A binder for this site on the HigA family antidote protein from Pseudomonadota has to satisfy several kinds of chemistry at once. Acidic side chains, which are costly to bury without a partner, lie beside aromatic and aliphatic ones on the helices, and a short loop exposes polar backbone. The binder here is a nanobody (VHH). Every complex described is a model, and every binding outcome is a prediction drawn from those models, with nothing measured.

Target sequence: MLMRAVHPGAVLKDELDELGITPTEFARQIDVPPNRISQIIAGKRAVTGDTALRFGHWFGTDPQFWLNLQSAYEIRVATKKAGHEIARLPVRAGAA

Starting nanobody: EVQLVESGGGLVQAGGSLRLSCVASGIISSSFAMAWYRQPPGNERDWVATILGSATAYADSVKGRFTVSRDNAKNTLYLQMNSLEPEDTATYYCWDGRRKIWGQGTLVTVSS

Computed backbone of the complex, before any changes:
């Protein structure tokens, strides 16, 4: 089974629910506005470098985990939207 | 008290495969992040792969060659390593993201 990309906000929500920590309390602990966390959880805001560093510091994980989830999600969304059309485009001619 | 014990390391030729296991002494679940890190000789510990729920992510240097998975019934985290290169030589550590504990490590040596 192919592993599917998921928005990092869904991963964040699952972890916070397991720990019993509200998004507002989490935002306070990592010193960001609560709406940033709520938008990330809702899938409306991307995780960027600053956010990945704060998540990585708080969770004790590598910040690259969060950025890699975000990039995989963006490719998945783009593929669902336009993948068939893009696949019919020409490839670079004469590669050898 | 929960402990992590890695196994499956050893000496392998370049191009070979190994499967690492990490057995937890306590219950793990798909809601807890677990990860593999590695520490090459004389260097810092580097992130390799993380699994949380159904989500996985990999360091660019191992993407496409390594697969992280877990079996919650056996409280075990796996790392399947294919197409091994000498640069993969390191001590591999299991990490429990909820409890923030490390295993003792298992040495992987890849010879050319």
């Amino acid at each position: 089974m192919l592993m599917r990309a998921v928005h990092p906000g869904a991963v964040l929500k699952d972890e916070l629910d397991e720990l019993g920590i509200t998004p507002t309390e989490f935002a306070r602990q990592i010193d960001v506005p609560p709406n940033r966390i709520s938008q990330i959880i809702a899938g409306k805001r991307a995780v960027t470098g600053d956010t990945a560093l704060r998540f990585g510091h708080w969770f004790g994980t590598d910040p690259q985990f969060w950025l890699n989830l975000q990039s995989a999600y963006e490719i998945r969304v783009a593929t669902k939207k336009a993948g068939h059309e893009i696949a019919r485009l020409p490839v670079r001619a004469g590669a050898a | 008290e929960v402990q992590l014990v890695e196994s499956g390391g050893g000496l392998v030729q370049a191009g070979g495969s190994l499967r690492l296991s990490c057995v937890a002494s306590g219950i793990i679940s798909s809601s807890f992040a677990m990860a593999w890190y590695r520490q090459p000789p004389g260097n810092e510990r580097d992130w390799v792969a993380t699994i949380l729920g159904s989500a996985t992510a990999y360091a660019d240097s191992v993407k496409g060659r390594f697969t992280v998975s877990r079996d919650n019934a056996k409280n075990t985290l796996y790392l399947q390593m294919n197409s091994l290169e000498p640069e993969d030589t390191a001590t591999y550590y299991c990490w429990d993201g909820r409890r923030k504990i490390w295993g003792q490590g298992t040495l992987v040596t890849v010879s050319s």

Numbering runs sequentially along each chain and follows no antibody scheme. All mutations are in the nanobody, and each mutant is built on, and compared with, the running best.

In the starting model, the nanobody's W47, T50 and A57 gather around the target's F65, while its L52 lies against target V11. From CDR1, F32 meets target E18. From CDR3, W95 rests on target G60, R98 touches target L19, and K100 hydrogen-bonds to the backbone of target W58.

## Mutant 1: T50M

T50M gives a predicted loss. In the starting design, this CDR2 threonine sits against the target's F65; with methionine, the model cannot place the nanobody reliably. Methionine often pairs well with an aromatic ring, but it is longer and more flexible than threonine, and the space here may only suit a compact residue. The starting design remains the running best.

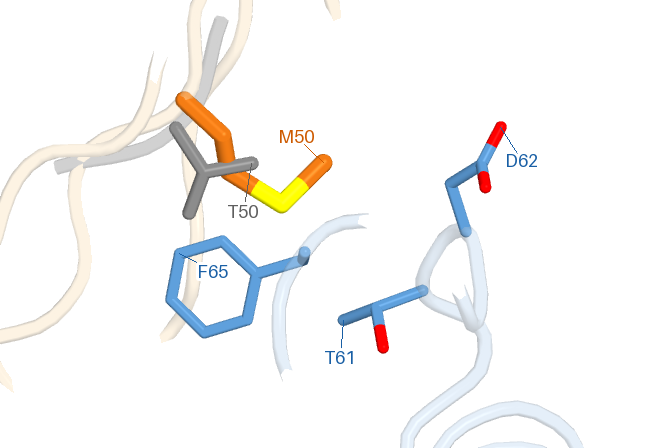
T50M near target T61, D62 and F65, with the old side chain in gray, the new one in orange and the target's residues in blue. The close-ups each come from a single predicted structure, whose polar contacts are dashed; the description keeps to bonds found in a majority of the models.

## Mutant 2: Y58I

With Y58I, computed binding is essentially unchanged. This CDR2 position hydrogen-bonds to the target's N68 through its backbone, and isoleucine makes the same bond as tyrosine. A main-chain contact can survive a change of side chain, which probably explains the indifference. The mutation is not kept.

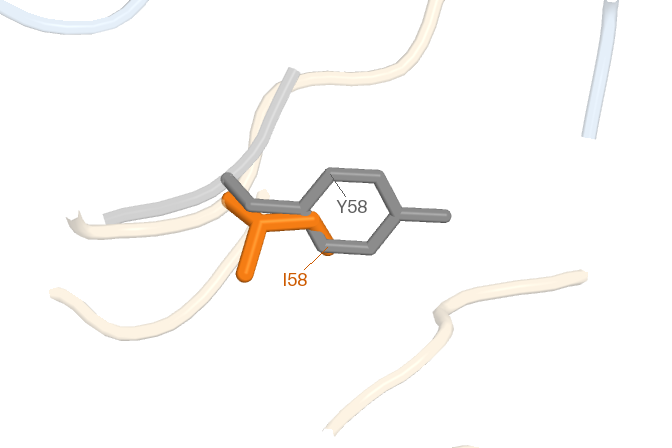
Y58I, with no target residue close enough to be drawn.

## Mutant 3: S30R

S30R produces a large predicted gain. The CDR1 serine has no lasting contact with the target, whereas arginine forms salt bridges with the target's E15 and E18 and also lies against E18.

These glutamates are about one helical turn apart, so they face the same way. Arginine has the length to reach them and a broad, positively charged guanidinium group that can be shared between carboxylates. The likely source of the gain is that an idle position now complements an acidic patch. This mutant becomes the running best.

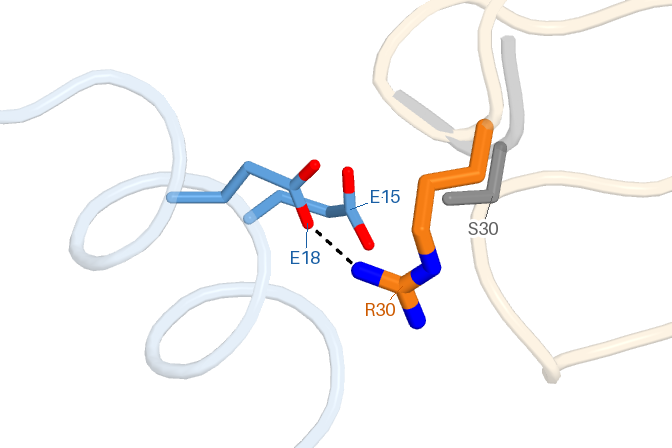
S30R with target E15 and E18, the old binder laid onto the new pose.

## Mutant 4: A33W

A33W is strongly disfavored by the calculation. The CDR1 alanine only grazes the target's F59, G60 and T61, and the tryptophan version has no dependable docked arrangement. Light contact can look like an invitation to add bulk, but it can also mean that the two backbones are already close. An indole probably has nowhere to go beside this loop, and A33 stays.

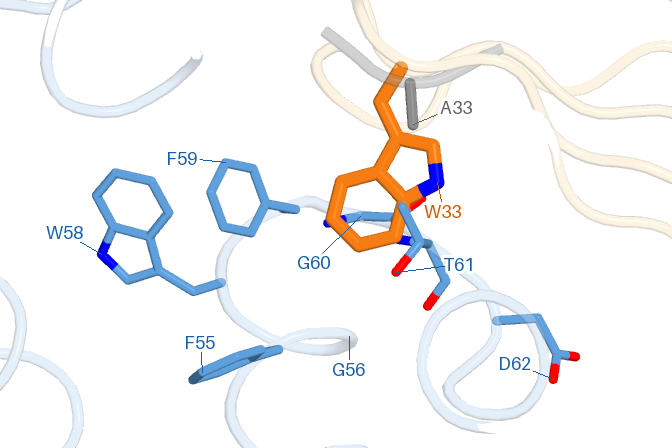
A33W beside target W58, F59, G60, T61 and D62, the variant laid onto the earlier design's pose.

## Mutant 5: L52Y+Y58F

For L52Y+Y58F, the modelled interface deteriorates sharply. In the running best, L52 of CDR2 nestles among the target's E15, F59, F65 and W66, and the backbone of nanobody Y58 bonds to target N68. The double mutant has no trustworthy pose.

Since position 58 has already tolerated isoleucine, suspicion falls on L52Y, which would push a rigid ring and a hydroxyl into a largely aromatic pocket. That is an inference, as neither mutation is tested alone. Both are dropped.

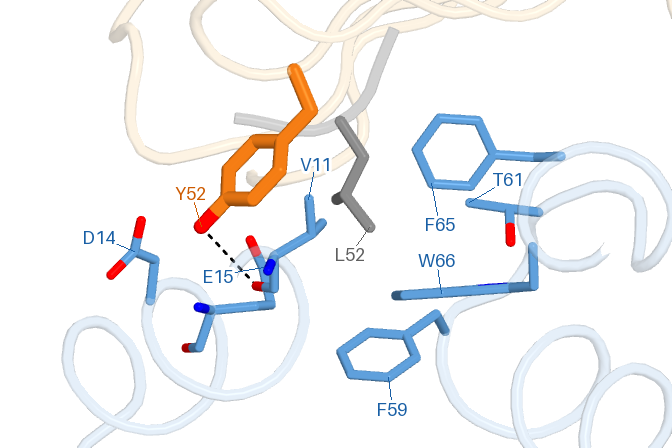
L52Y among target V11, E15, F59, F65 and W66.

## Mutant 6: A55Y

Computed binding goes down with A55Y. The CDR2 alanine touches the target's V11. Tyrosine keeps that contact, extends to target V6 and D14, and hydrogen-bonds to D14, which looks attractive locally.

Elsewhere, however, the nanobody's R30 loses its salt bridge with target E15. Accommodating the ring may shift the binder enough to spoil a more valuable interaction, so it pays to check the whole interface after any local addition. Alanine is retained.

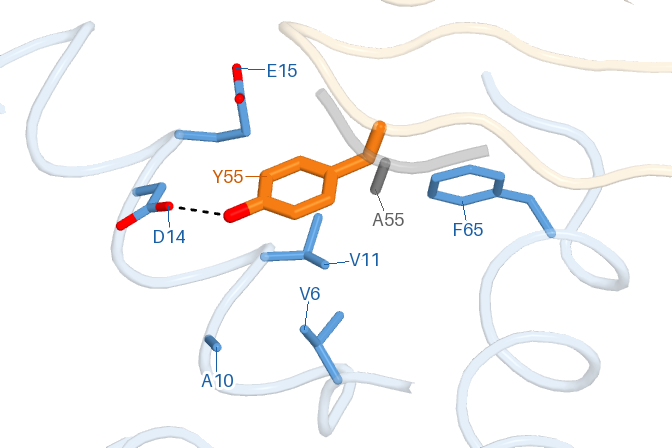
A55Y with target V6, V11, D14 and E15.

## Mutant 7: G53H+A55P

G53H+A55P is predicted to destabilize the complex severely. Beforehand, the nanobody's G53 brushes target E15 and its A55 rests on target V11; afterwards, the model settles on no convincing arrangement. Histidine adds bulk where glycine has no side chain, and proline restricts the backbone and removes an amide hydrogen. Either could distort the CDR2 turn, and their effects cannot be separated. Neither is carried forward.

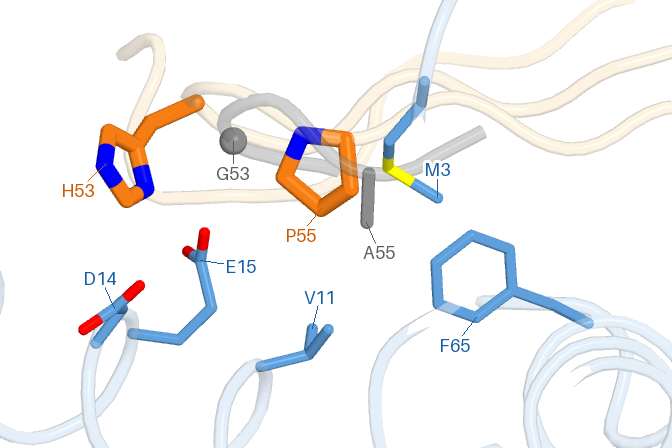
G53H+A55P near target V11, D14, E15 and F65.

## Mutant 8: Y58L

Y58L makes no appreciable difference to predicted binding. Leucine preserves the backbone hydrogen bond to the target's N68, just as isoleucine does. With aromatic and aliphatic residues performing alike, the side chain at nanobody position 58 appears to contribute little. The running best keeps its tyrosine.

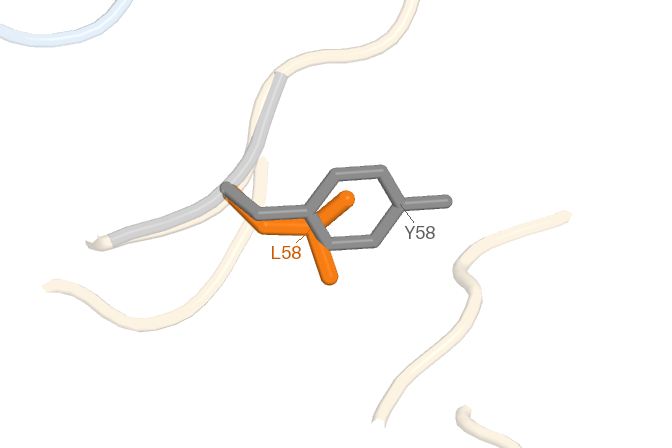
Y58L, which has no target residue near enough to be shown.

## Mutant 9: W95L

The calculation is about neutral on W95L. In the running best, this CDR3 tryptophan hydrogen-bonds to the backbone of the target's G60. Leucine has no side-chain donor and only skims G60, while the nanobody's framework residue Y37 picks up a hydrogen bond to target D62. The new bond may offset the old one, or neither may matter much. W95 stays in place.

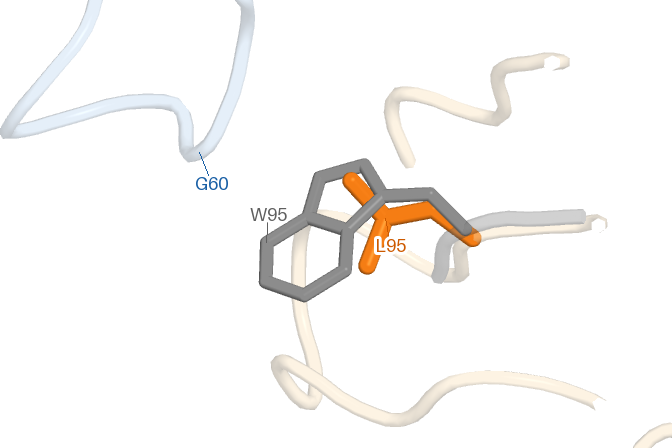
W95L next to target G60.

## Mutant 10: K100R

The modelled interface improves with K100R. By this stage the CDR3 lysine makes only glancing contact with the target's H57 and G60. Arginine hydrogen-bonds to the backbone of target H57 and W58 and lies against G60, and the bond from nanobody Y37 to target D62 appears here too.

The charge is the same, so geometry is the likelier explanation. Carbonyls at the end of a helix lack their usual partners, and a guanidinium group can donate to neighboring ones more readily than lysine's single amino group. K100R joins S30R in the running best.

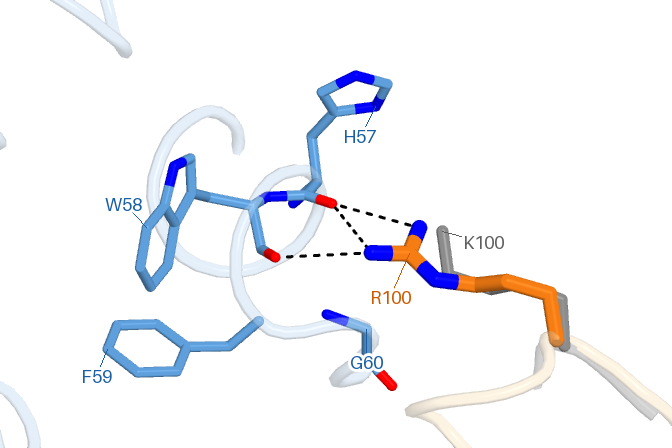
K100R with target H57, W58, F59 and G60.

## Mutant 11: S31T+F32N

S31T+F32N is predicted to stabilize the complex substantially. In CDR1, S31 touches the target's L19, and threonine, with its extra methyl group, covers both L19 and E18. The nanobody's F32 is only marginally in contact with target F59, and the asparagine replacing it has no consistent partner.

Other contacts shift as well. Nanobody A55 now reaches target L69, while the R30 salt bridge to target E18, the Y37 bond to target D62 and the W47 contact with target N68 all disappear. Better packing by threonine and removal of an underused ring may let the binder seat differently, but the contacts do not fully explain so large a gain. The credit belongs to the pair, and both enter the running best.

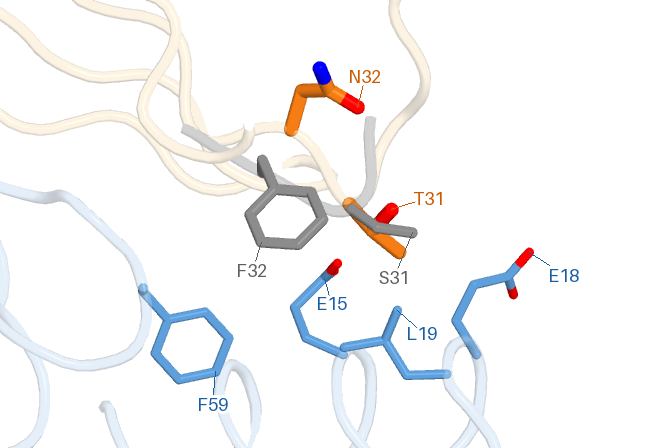
S31T+F32N near target E15, E18, L19 and F59.

## Mutant 12: R30P+L52A

R30P+L52A brings a large predicted loss. The nanobody's R30 had supplied the salt bridge to target E15, and its L52 had packed among target E15, F59, F65 and W66. With both replaced, no reliable complex emerges. Proline removes the charge and constrains CDR1, while alanine would leave much of the pocket empty. Either could be enough, and the running best is unchanged.

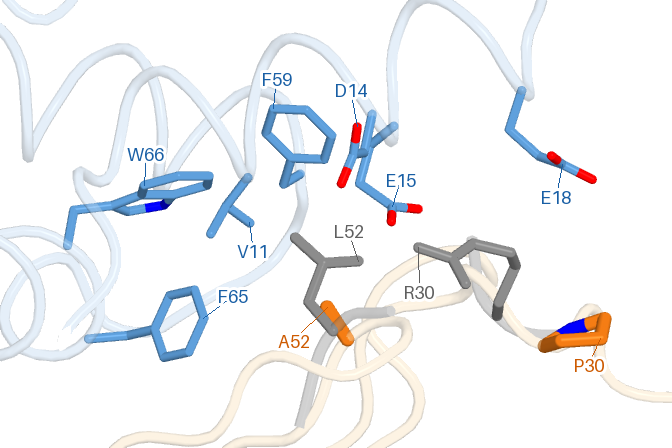
R30P+L52A with target E15, E18, F59, F65 and W66, the variant laid onto the earlier design's pose.

## Mutant 13: G97Y

With G97Y, computed binding falls steeply. This CDR3 glycine sits just within reach of the target's F59 and G60, and the tyrosine mutant cannot be docked with confidence. As at nanobody position 33, a ring probably crowds the target's loop. Glycine may also permit a backbone conformation that CDR3 needs, so it is kept for a second possible reason.

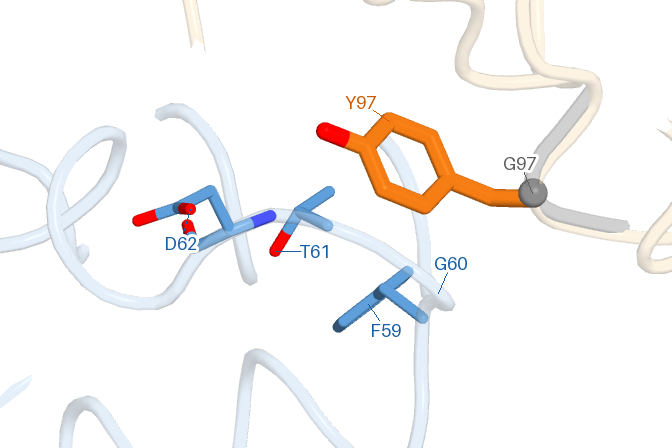
G97Y beside target F59, G60, T61 and D62, the variant laid onto the earlier design's pose.

## Mutant 14: T31S+G97F

The calculation heavily disfavors T31S+G97F. The running best has T31 against target E18 and L19 and G97 close to target F59 and G60, but this mutant's placement is uncertain. Serine at position 31 was compatible with a bound pose in earlier designs, whereas the similar G97Y was disruptive by itself. The phenylalanine is therefore the likelier cause, and the result says little about the value of threonine alone. Both mutations are discarded.

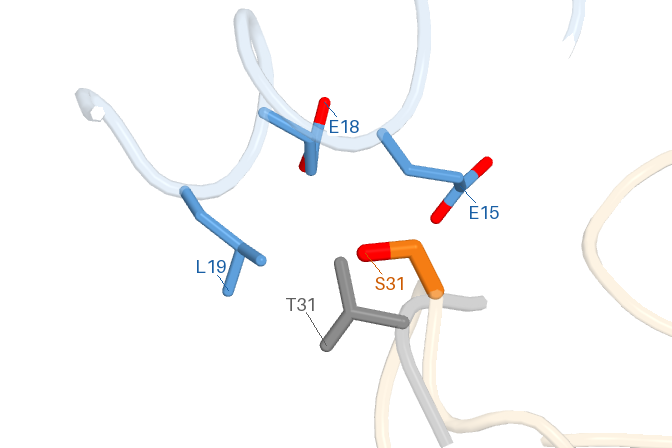
T31S near target E15, E18 and L19, the variant laid onto the earlier design's pose.

## Mutant 15: L52N+A55G

Under L52N+A55G, the modelled interface deteriorates badly. The nanobody's L52 had occupied the pocket lined by target F59, F65 and W66, and its A55 had touched target V11 and L69. No well-defined pose survives. Asparagine is near leucine in size but would put a polar amide among aromatic rings, while glycine removes a packing methyl and loosens the turn. Lost hydrophobic contact is a plausible explanation, though it cannot be assigned to either position. The pair is not adopted.

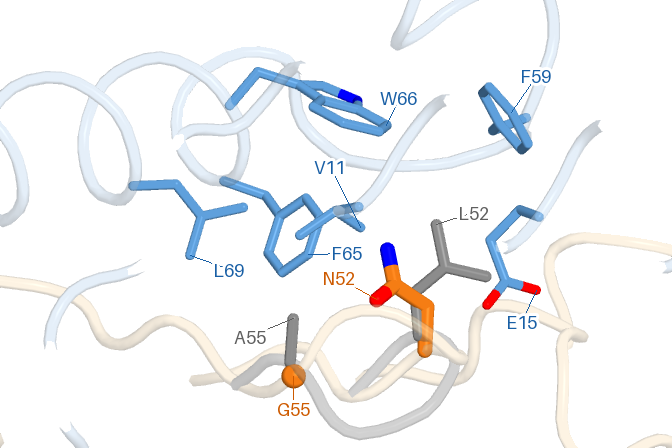
L52N+A55G with target V11, F59, F65, W66 and L69, the variant laid onto the earlier design's pose.

## Mutant 16: A33Y+A57W

A33Y+A57W results in a major predicted loss. The nanobody's A33 lightly touches target F59 and T61, and its A57 fits against target F65 and L69. Once both carry rings, the model finds no credible binding mode. Overcrowding would fit the earlier A33W result, but position 57 is not tested separately, so its tolerance for bulk remains open. Both alanines stay.

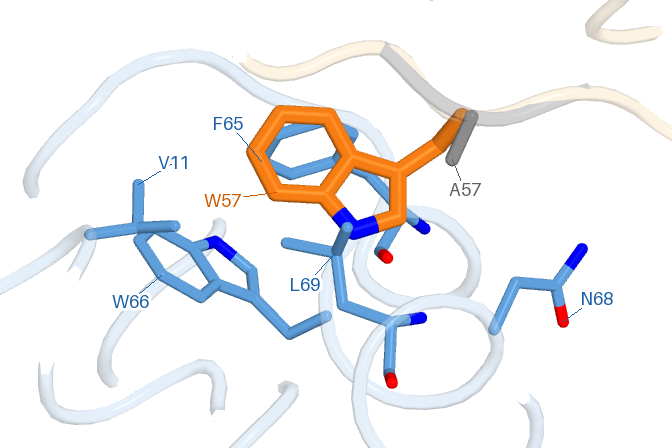
A57W near target V11, F65, W66, N68 and L69, the variant laid onto the earlier design's pose.

## Mutant 17: I28T

I28T leaves computed binding about where it was. Neither isoleucine nor threonine at this CDR1 position keeps up any contact with the target, so the added polarity presumably has little to act on at the interface. The mutation is not carried forward.

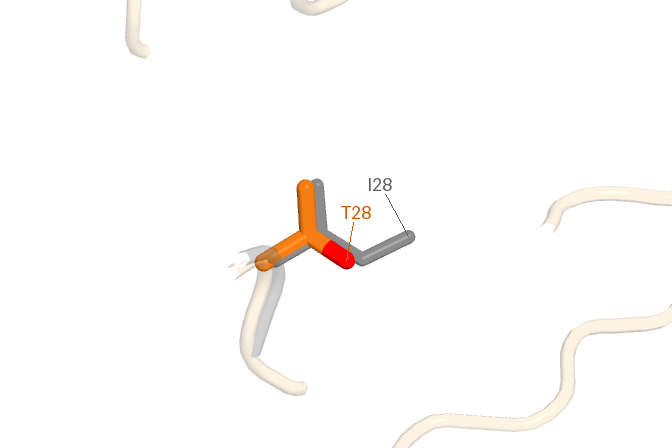
I28T, with no target residue in drawing range.

## Mutant 18: S54N

For S54N, the prediction is effectively a tie. Serine and asparagine are both small polar residues suited to turns, and neither engages the target steadily from this spot in CDR2. The running best keeps S54.

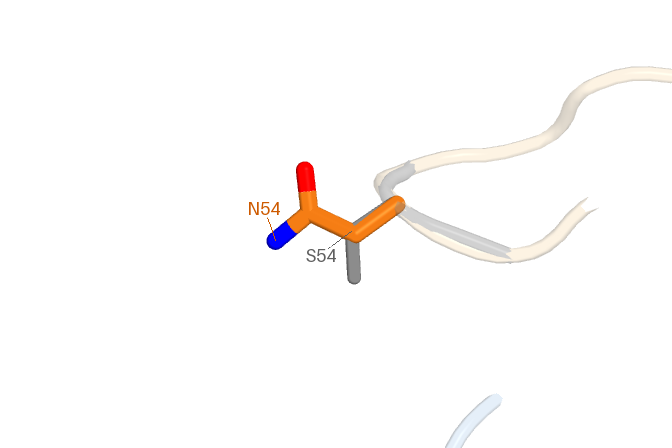
S54N, with no target residue close enough to appear.

## What the predictions favor

The best design overall is S30R+S31T+F32N+K100R. Its modelled interface is confident, and its predicted binding is far better than that of the starting nanobody.

Final nanobody: EVQLVESGGGLVQAGGSLRLSCVASGIISRTNAMAWYRQPPGNERDWVATILGSATAYADSVKGRFTVSRDNAKNTLYLQMNSLEPEDTATYYCWDGRRRIWGQGTLVTVSS

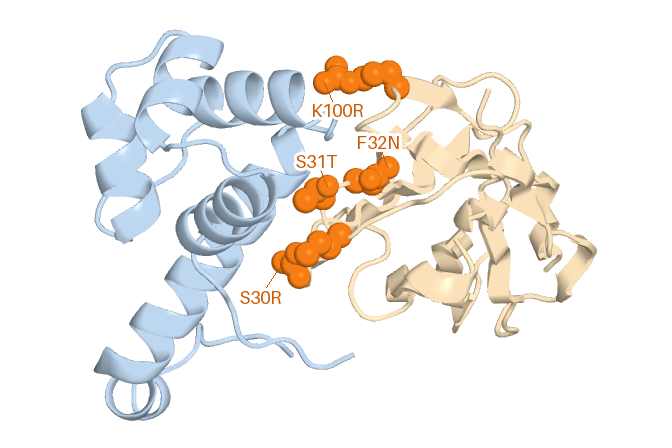
The whole final complex, with the target in pale blue, the binder in pale orange and the side chains that differ from the start as orange spheres.

The predictions favor a compact hydrophobic center with arginines at its edges. The nanobody's L52 sits among target F59, F65 and W66, while its W47, T50 and A57 surround target F65 and its A55 meets target V11 and L69. Leucine looks well matched to position 52, although every replacement there comes with a second mutation.

At the edges, the calculation prefers arginine at nanobody position 30, facing target E15 and E18, and arginine at 100, donating to the backbone of target H57 and W58. T31 with N32 is favored as a pair, with the threonine covering target E18 and L19. Nanobody position 58 contributes through its backbone, and positions 28, 54 and 95 tolerate the substitutions tried.

The main thing to avoid is added bulk where the partners already approach closely. The models favor keeping nanobody positions 33 and 97 small beside the target's F59 to T61 stretch, and keeping 50 and 55 compact. Even a new hydrogen bond can be a poor trade if the salt bridge to target E15 is lost along the way.